Researcher: The target is the mycothiol-dependent maleylpyruvate isomerase metal-binding domain-containing protein.

Target sequence: MTHEQPDSPTATTTSTSAELARWLDLQDRAHRAFELRLSAVQDWSSPTPDSEWDTRALVLHVVREQQRAHTLLSGGDESALRLEPVAPDLRSEWRRVTDSLRAVAQSVDPEATVQLGRDTVSAVELLQEQTADVTVHAWDLARATSSDERLDDELVAAVWELFAPQEATLRASGLYAAPVPVGAAASLQSRLLAITGRDDRLAA

Starting binder sequence: MKTFEEVSEEILEEAGEALTPENYDEVRKETIELIEEKTEAGEFTEDQGRFLTGSLNRLFYLFLKKVRREQQ

A model of the two together, with the target as the first chain:
Amino acid sequence: MTHEQPDSPTATTTSTSAELARWLDLQDRAHRAFELRLSAVQDWSSPTPDSEWDTRALVLHVVREQQRAHTLLSGGDESALRLEPVAPDLRSEWRRVTDSLRAVAQSVDPEATVQLGRDTVSAVELLQEQTADVTVHAWDLARATSSDERLDDELVAAVWELFAPQEATLRASGLYAAPVPVGAAASLQSRLLAITGRDDRLAA
Amino acid sequence: MKTFEEVSEEILEEAGEALTPENYDEVRKETIELIEEKTEAGEFTEDQGRFLTGSLNRLFYLFLKKVRREQQ
């Protein structure tokens, strides 16, 4: 038994609405995970798993990516994007920017698209990519602050579903380091981190 | 005989190796045309062609994110 719409266009609109609702919840979980670790920062110069970034650089990057997502979802043109300077208090900036992003994301039409340069992607796809980014960086920040590295299981599973069929894509992009080998008993979180080149068995 | 998985990995690897910020549009156009040609020729099913096009779109999204990180 199904509750598909009588419009008979294969219920695509209903599926997209459900997917948007799911990723809005996952975004909120990813934001909470990052914010929890952000609250633990004491030394902004501490190293992160990214050898080119200390903690301040990592947090600034993530805040700027959230600003960019907010502009795109608000109908702004990426090429005309004029980012306001991020204020020195990165915790306050994180809260301000992510509150604004989540508010606009809740108003998004499930069928909406955004312009990424010359590409058109769905708003749901943008939300997925942003949520995945924040999720892996929440782990980076947990390492940098020596806080709890365990992420929400449902969040990890959803990001794994996005990334696992796309391992060749992740490699080809040049964004991630080579995958890390994992054992047969590795958790799903360890597997997700590993395909992004993150080794959760290394000492900090 | 190469599988879809093997051919798709080769296409993505070649695109990724060729990409620069300056040639992004040309690499994208050429790769999409290649996928469409293989689909029209029956080498890929319609579903396979759509999947690989989606993979390519993600490749470009991640590449541009890499460029933004390097400019920081």

Modeller: All structures and binding effects discussed here are computed predictions, not measurements.

Researcher: How does Lys65→Tyr, in the binder's third helix, affect affinity?

Modeller: It has no discernible effect on predicted affinity, so the start remains our reference. Lysine forms a salt bridge with target Asp133 and touches Leu175. Tyrosine keeps the Leu175 contact and hydrogen-bonds to target His61, Asp133 and His137, which may offset the lost charge pair.

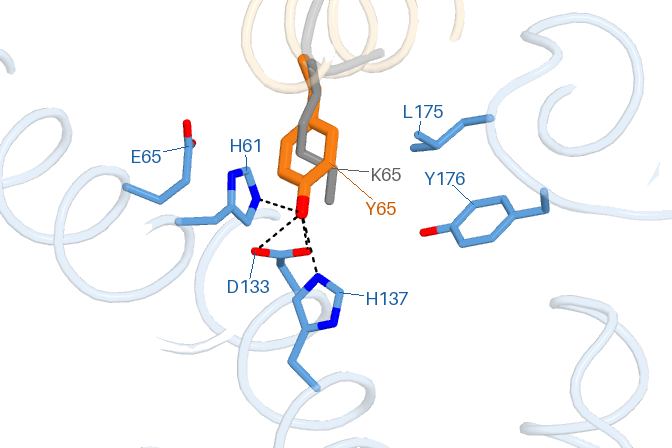
Lys65→Tyr, with the old side chain gray, the new one orange, and target residues including His61, Asp133 and His137 blue. Each close-up shows one of several predicted models, with close polar atoms joined by dashes; the text follows the consensus of the predictions, so the two can differ.

Researcher: If the binder carried Leu12→Ile in its first helix, would binding get stronger?

Modeller: Yes, it is predicted to get stronger. Leucine only grazes target Ala168, Thr169 and Ala172, whereas isoleucine settles against Thr169. Branching nearer the backbone may fit this target helix better. Elsewhere, binder Asn57 gains contact with target Val121, and binder Arg58 with target Phe163. This becomes the reference.

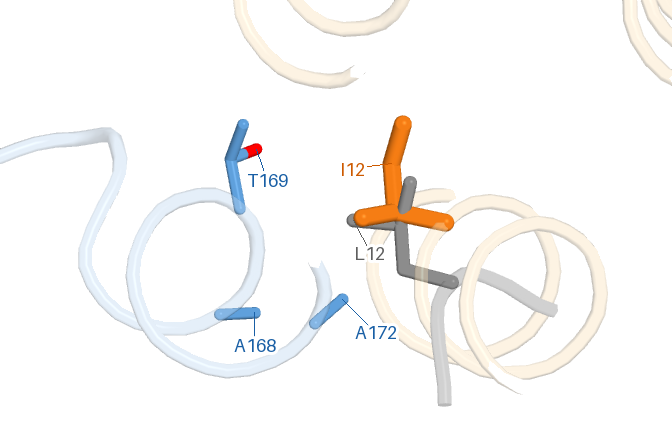
Leu12→Ile beside target Ala168, Thr169 and Ala172.

Researcher: Is the effect of Lys66→His, in the third helix, positive, negative or null?

Modeller: Negative for predicted affinity, so Lys66 stays. Both side chains lie against target loop residues Gly174 and Leu175, and histidine adds a hydrogen bond to the Gly174 backbone. However, binder Arg58 loses target Phe163, and binder Glu70 comes near the similarly charged target Glu52. Such changes may outweigh the new bond.

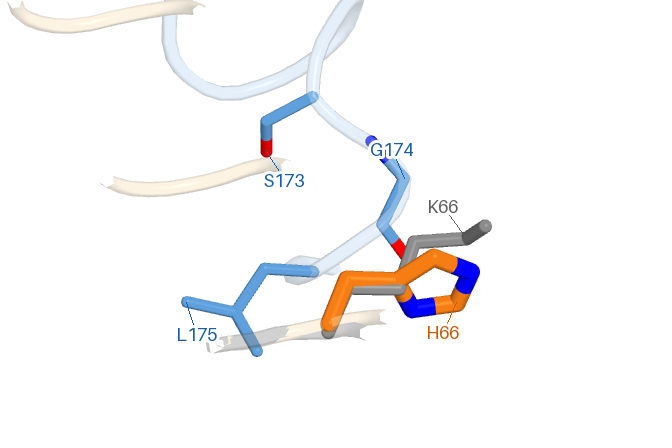
Lys66→His with target Ser173, Gly174 and Leu175.

Researcher: Suppose I say Ala18→Lys, in the first helix, would impair recognition. True?

Modeller: Not true; modelled recognition holds steady. Neither residue makes lasting contact with the target, which probably explains why. The reference keeps alanine.

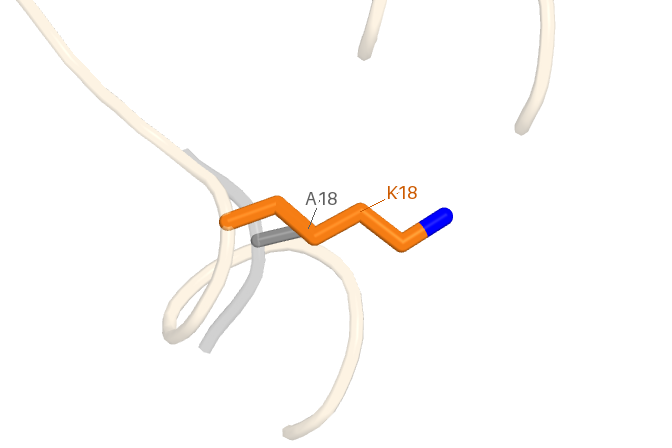
Ala18→Lys, with no target residue close enough to draw.

Researcher: What is your best estimate for Arg58→Phe in the third helix: does it strengthen, weaken or preserve binding?

Modeller: It strengthens binding, by this prediction. Arginine makes a salt bridge with target Glu129 and a hydrogen bond to the backbone of target Leu162. Phenylalanine gives up both, but still rests against target Glu129, Phe163, Gln166 and Thr169, and also reaches Leu170. This partly hydrophobic patch seems to suit a ring better than a charge. Binder Glu13 also gains a salt bridge with target Arg171. The new reference carries both Ile12 and Phe58.

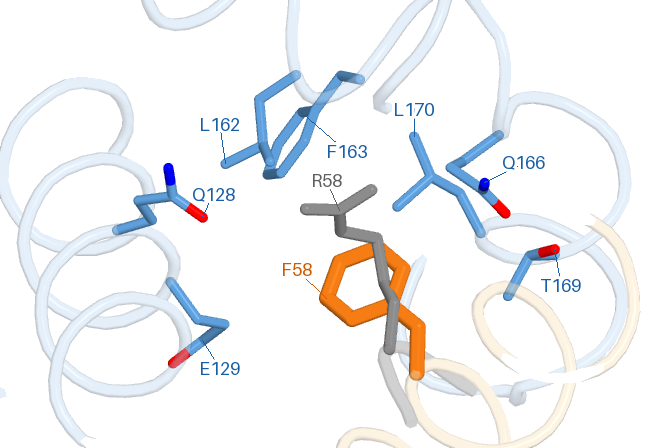
Arg58→Phe among target residues including Glu129, Phe163, Gln166, Thr169 and Leu170.

Researcher: Evaluate the effect on affinity of Asp25→Tyr, in the second helix.

Modeller: Predicted affinity falls sharply. Aspartate forms a salt bridge with target Arg118, which neutral tyrosine cannot do. The binder adopts a different pose, with the tyrosine against target Ala172, suggesting that the charge pair helps set its orientation. Asp25 stays.

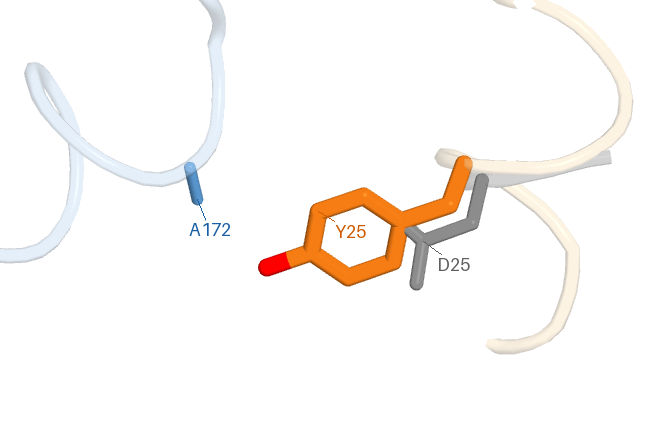
Asp25→Tyr near target Ala172, with the old binder laid onto the new pose.

Researcher: Would the binder hold more tightly with Lys66→Tyr?

Modeller: No, binding is expected to weaken greatly, so lysine is retained. Tyrosine touches target Gly174 and Leu175 just as lysine does, and the contacts don't explain the drop. Together with the histidine trial, it suggests that rings fit poorly here.

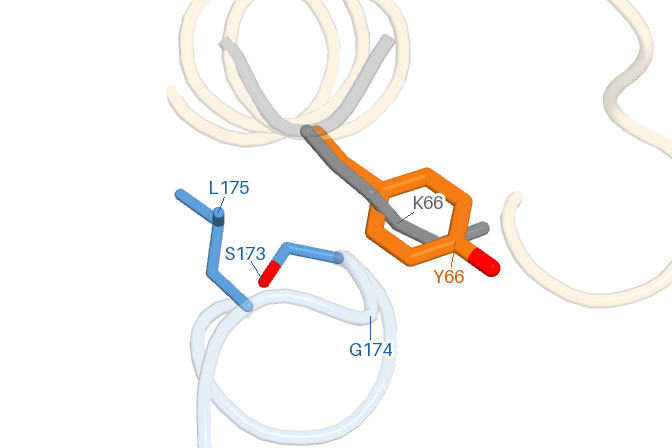
Lys66→Tyr beside target Ser173, Gly174 and Leu175.

Researcher: Is Arg68→Asp, late in the binder's third helix, positive, negative or null for affinity?

Modeller: Negative, as computed. The binder's arginine pairs with target Glu65, although it sits near the target's own Arg68. Aspartate pairs with that target arginine instead, but lies against target Glu78, so the reversal may just exchange one repulsion for another. Binder Phe58 also loses contact with target Leu170, which could contribute. The reference keeps arginine.

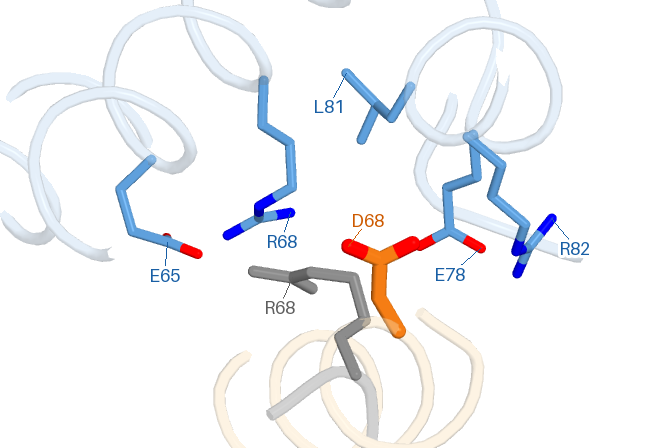
Binder Arg68→Asp with target residues including Glu65, Arg68 and Glu78.

Researcher: Tyr61→Trp, in the third helix, would impair recognition. True or not?

Modeller: True, predicted recognition is badly impaired. Tyrosine nestles against target Leu116 and Leu126 and hydrogen-bonds to Glu129 and Gln130. Tryptophan still bonds to Glu129, but the binder sits differently, placing the ring by target Gln166, Thr169, Leu170, Ser173 and Leu175. It may be too bulky for the original site. Tyr61 stays.

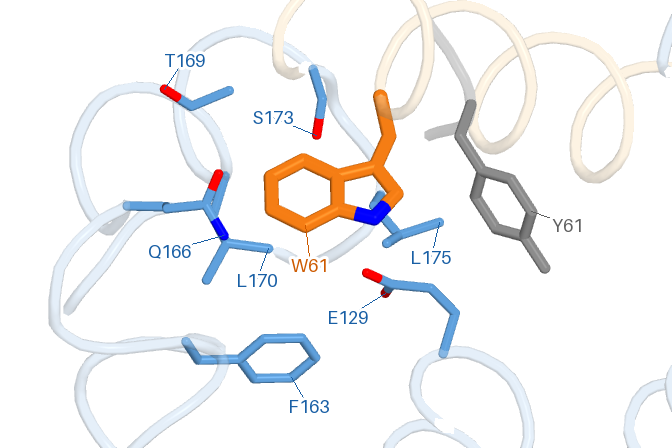
Tyr61→Trp with target residues including Glu129, Gln166, Leu170 and Leu175.

Researcher: Would you expect Arg69→Met, in the same helix, to strengthen, weaken or preserve binding?

Modeller: I expect it to preserve binding. Arginine forms a salt bridge with target Asp50 and leans on Trp53. Methionine loses the bridge, keeps Trp53 and adds target His61 and Leu175, so extra packing plausibly compensates. The reference is unchanged.

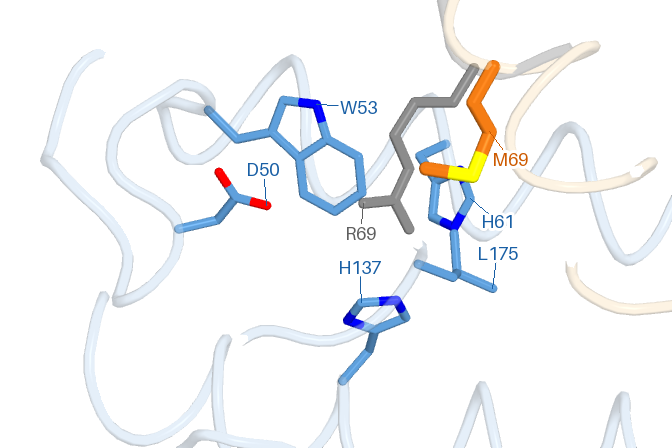
Arg69→Met with target Asp50, Trp53, His61, His137 and Leu175.

Researcher: What does Ala18→Glu do to affinity?

Modeller: Computed affinity decreases, and alanine stays. Neither side chain has a steady partner on the target, yet the pose changes. The contacts leave this unexplained, and since lysine is tolerated here, size alone is an unlikely cause.

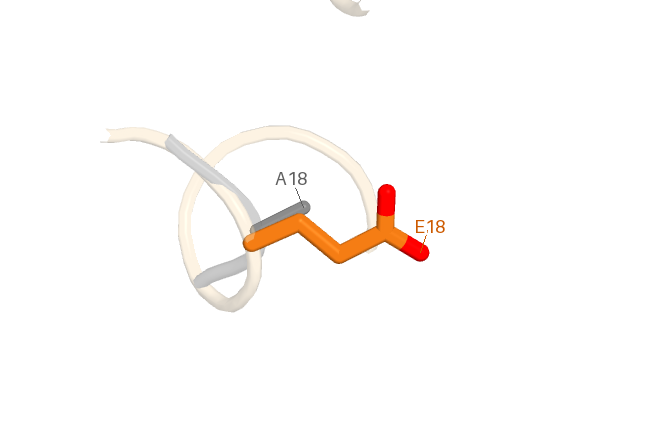
Ala18→Glu, with the old binder laid onto the new pose and no target residue near enough to draw.

Researcher: If the binder carried Lys65→Asn, would binding strengthen?

Modeller: No, it is predicted to become far weaker. In the current reference, lysine forms salt bridges with target Glu129 and Asp133 and touches target Glu65 and Leu175. Asparagine loses these and hydrogen-bonds to target Gln166 in another pose. Given that tyrosine is tolerated, the trouble may be short reach more than missing charge. Lys65 remains.

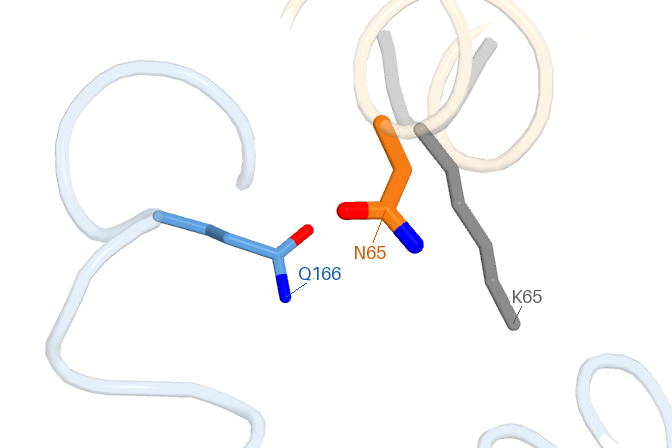
Lys65→Asn near target Gln166, with the old binder overlaid on the new pose.

Researcher: Is the effect of Arg28→Lys, in the second helix, positive, negative or null?

Modeller: Null, according to the prediction. Either residue forms a salt bridge with target Asp119, so the positive charge appears sufficient. Nearby, binder Tyr24 shifts its hydrogen bond from target Asp119 to the backbone of Arg118. The mutation is not carried forward.

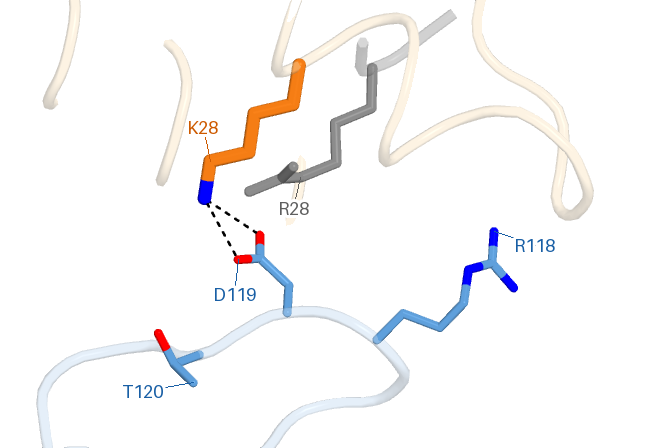
Arg28→Lys beside target Arg118, Asp119 and Thr120.

Researcher: Is it true that Leu62→Val, in the third helix, would impair recognition?

Modeller: True, modelled recognition suffers severely. Leucine sits among target Glu129, Leu170, Ser173, Leu175 and Tyr176. With valine the binder is repositioned, and that side chain meets target Leu116 and Val121 instead. Valine is probably too short to fill the original pocket, and it is generally less favorable in helices. Leu62 stays.

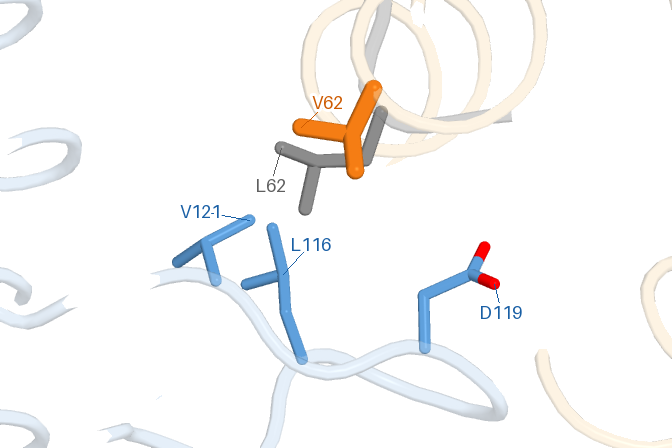
Leu62→Val with target Leu116, Asp119 and Val121, the old binder laid onto the new pose.

Researcher: By your estimate, does Leu64→Tyr, also in the third helix, strengthen, weaken or preserve binding?

Modeller: It preserves predicted binding, leaving the reference as it is. Leucine just brushes target Leu116, while tyrosine lies against Leu116 and Gly117 and hydrogen-bonds to target Glu78. Meanwhile, binder Tyr61 loses its bond to target Gln130. The added contacts apparently bring no net benefit.

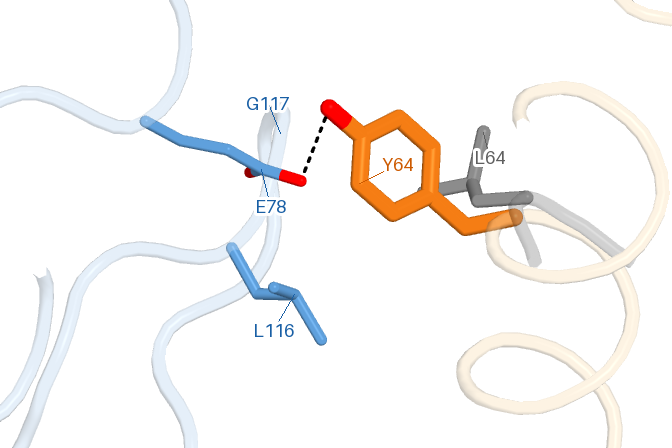
Leu64→Tyr with target Glu78, Leu116 and Gly117.

Researcher: Which design comes out best overall?

Modeller: The one carrying Leu12→Ile + Arg58→Phe, which is predicted to bind far better than the start, with a confidently modelled interface.

Its sequence is: MKTFEEVSEEIIEEAGEALTPENYDEVRKETIELIEEKTEAGEFTEDQGRFLTGSLNFLFYLFLKKVRREQQ

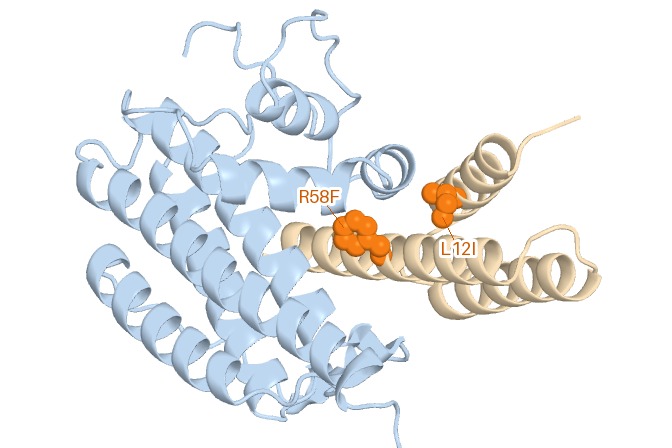
The final complex, with the target pale blue, the binder pale orange, and binder Ile12 and Phe58 as orange spheres.

Researcher: What does this target want from a binder?

Modeller: The predictions favor an interface built on the binder's third helix. Its core is phenylalanine at 58 against target Phe163 and Leu170, tyrosine at 61 combining packing with hydrogen bonding, and leucine at 62 reaching target Leu175 and Tyr176. Further along, they favor a long side chain at 65, lysine or tyrosine, that can bond to target Asp133, along with lysine at 66 and arginine at 68. The other helices add isoleucine at 12 against target Thr169, aspartate at 25 facing target Arg118, and a positive residue at 28 facing target Asp119.

Binder positions 64 and 69 look more forgiving. The predictions argue against shortening 62 or 65, enlarging 61 to tryptophan, placing rings at 25 or 66, and putting acidic residues at 18 or 68.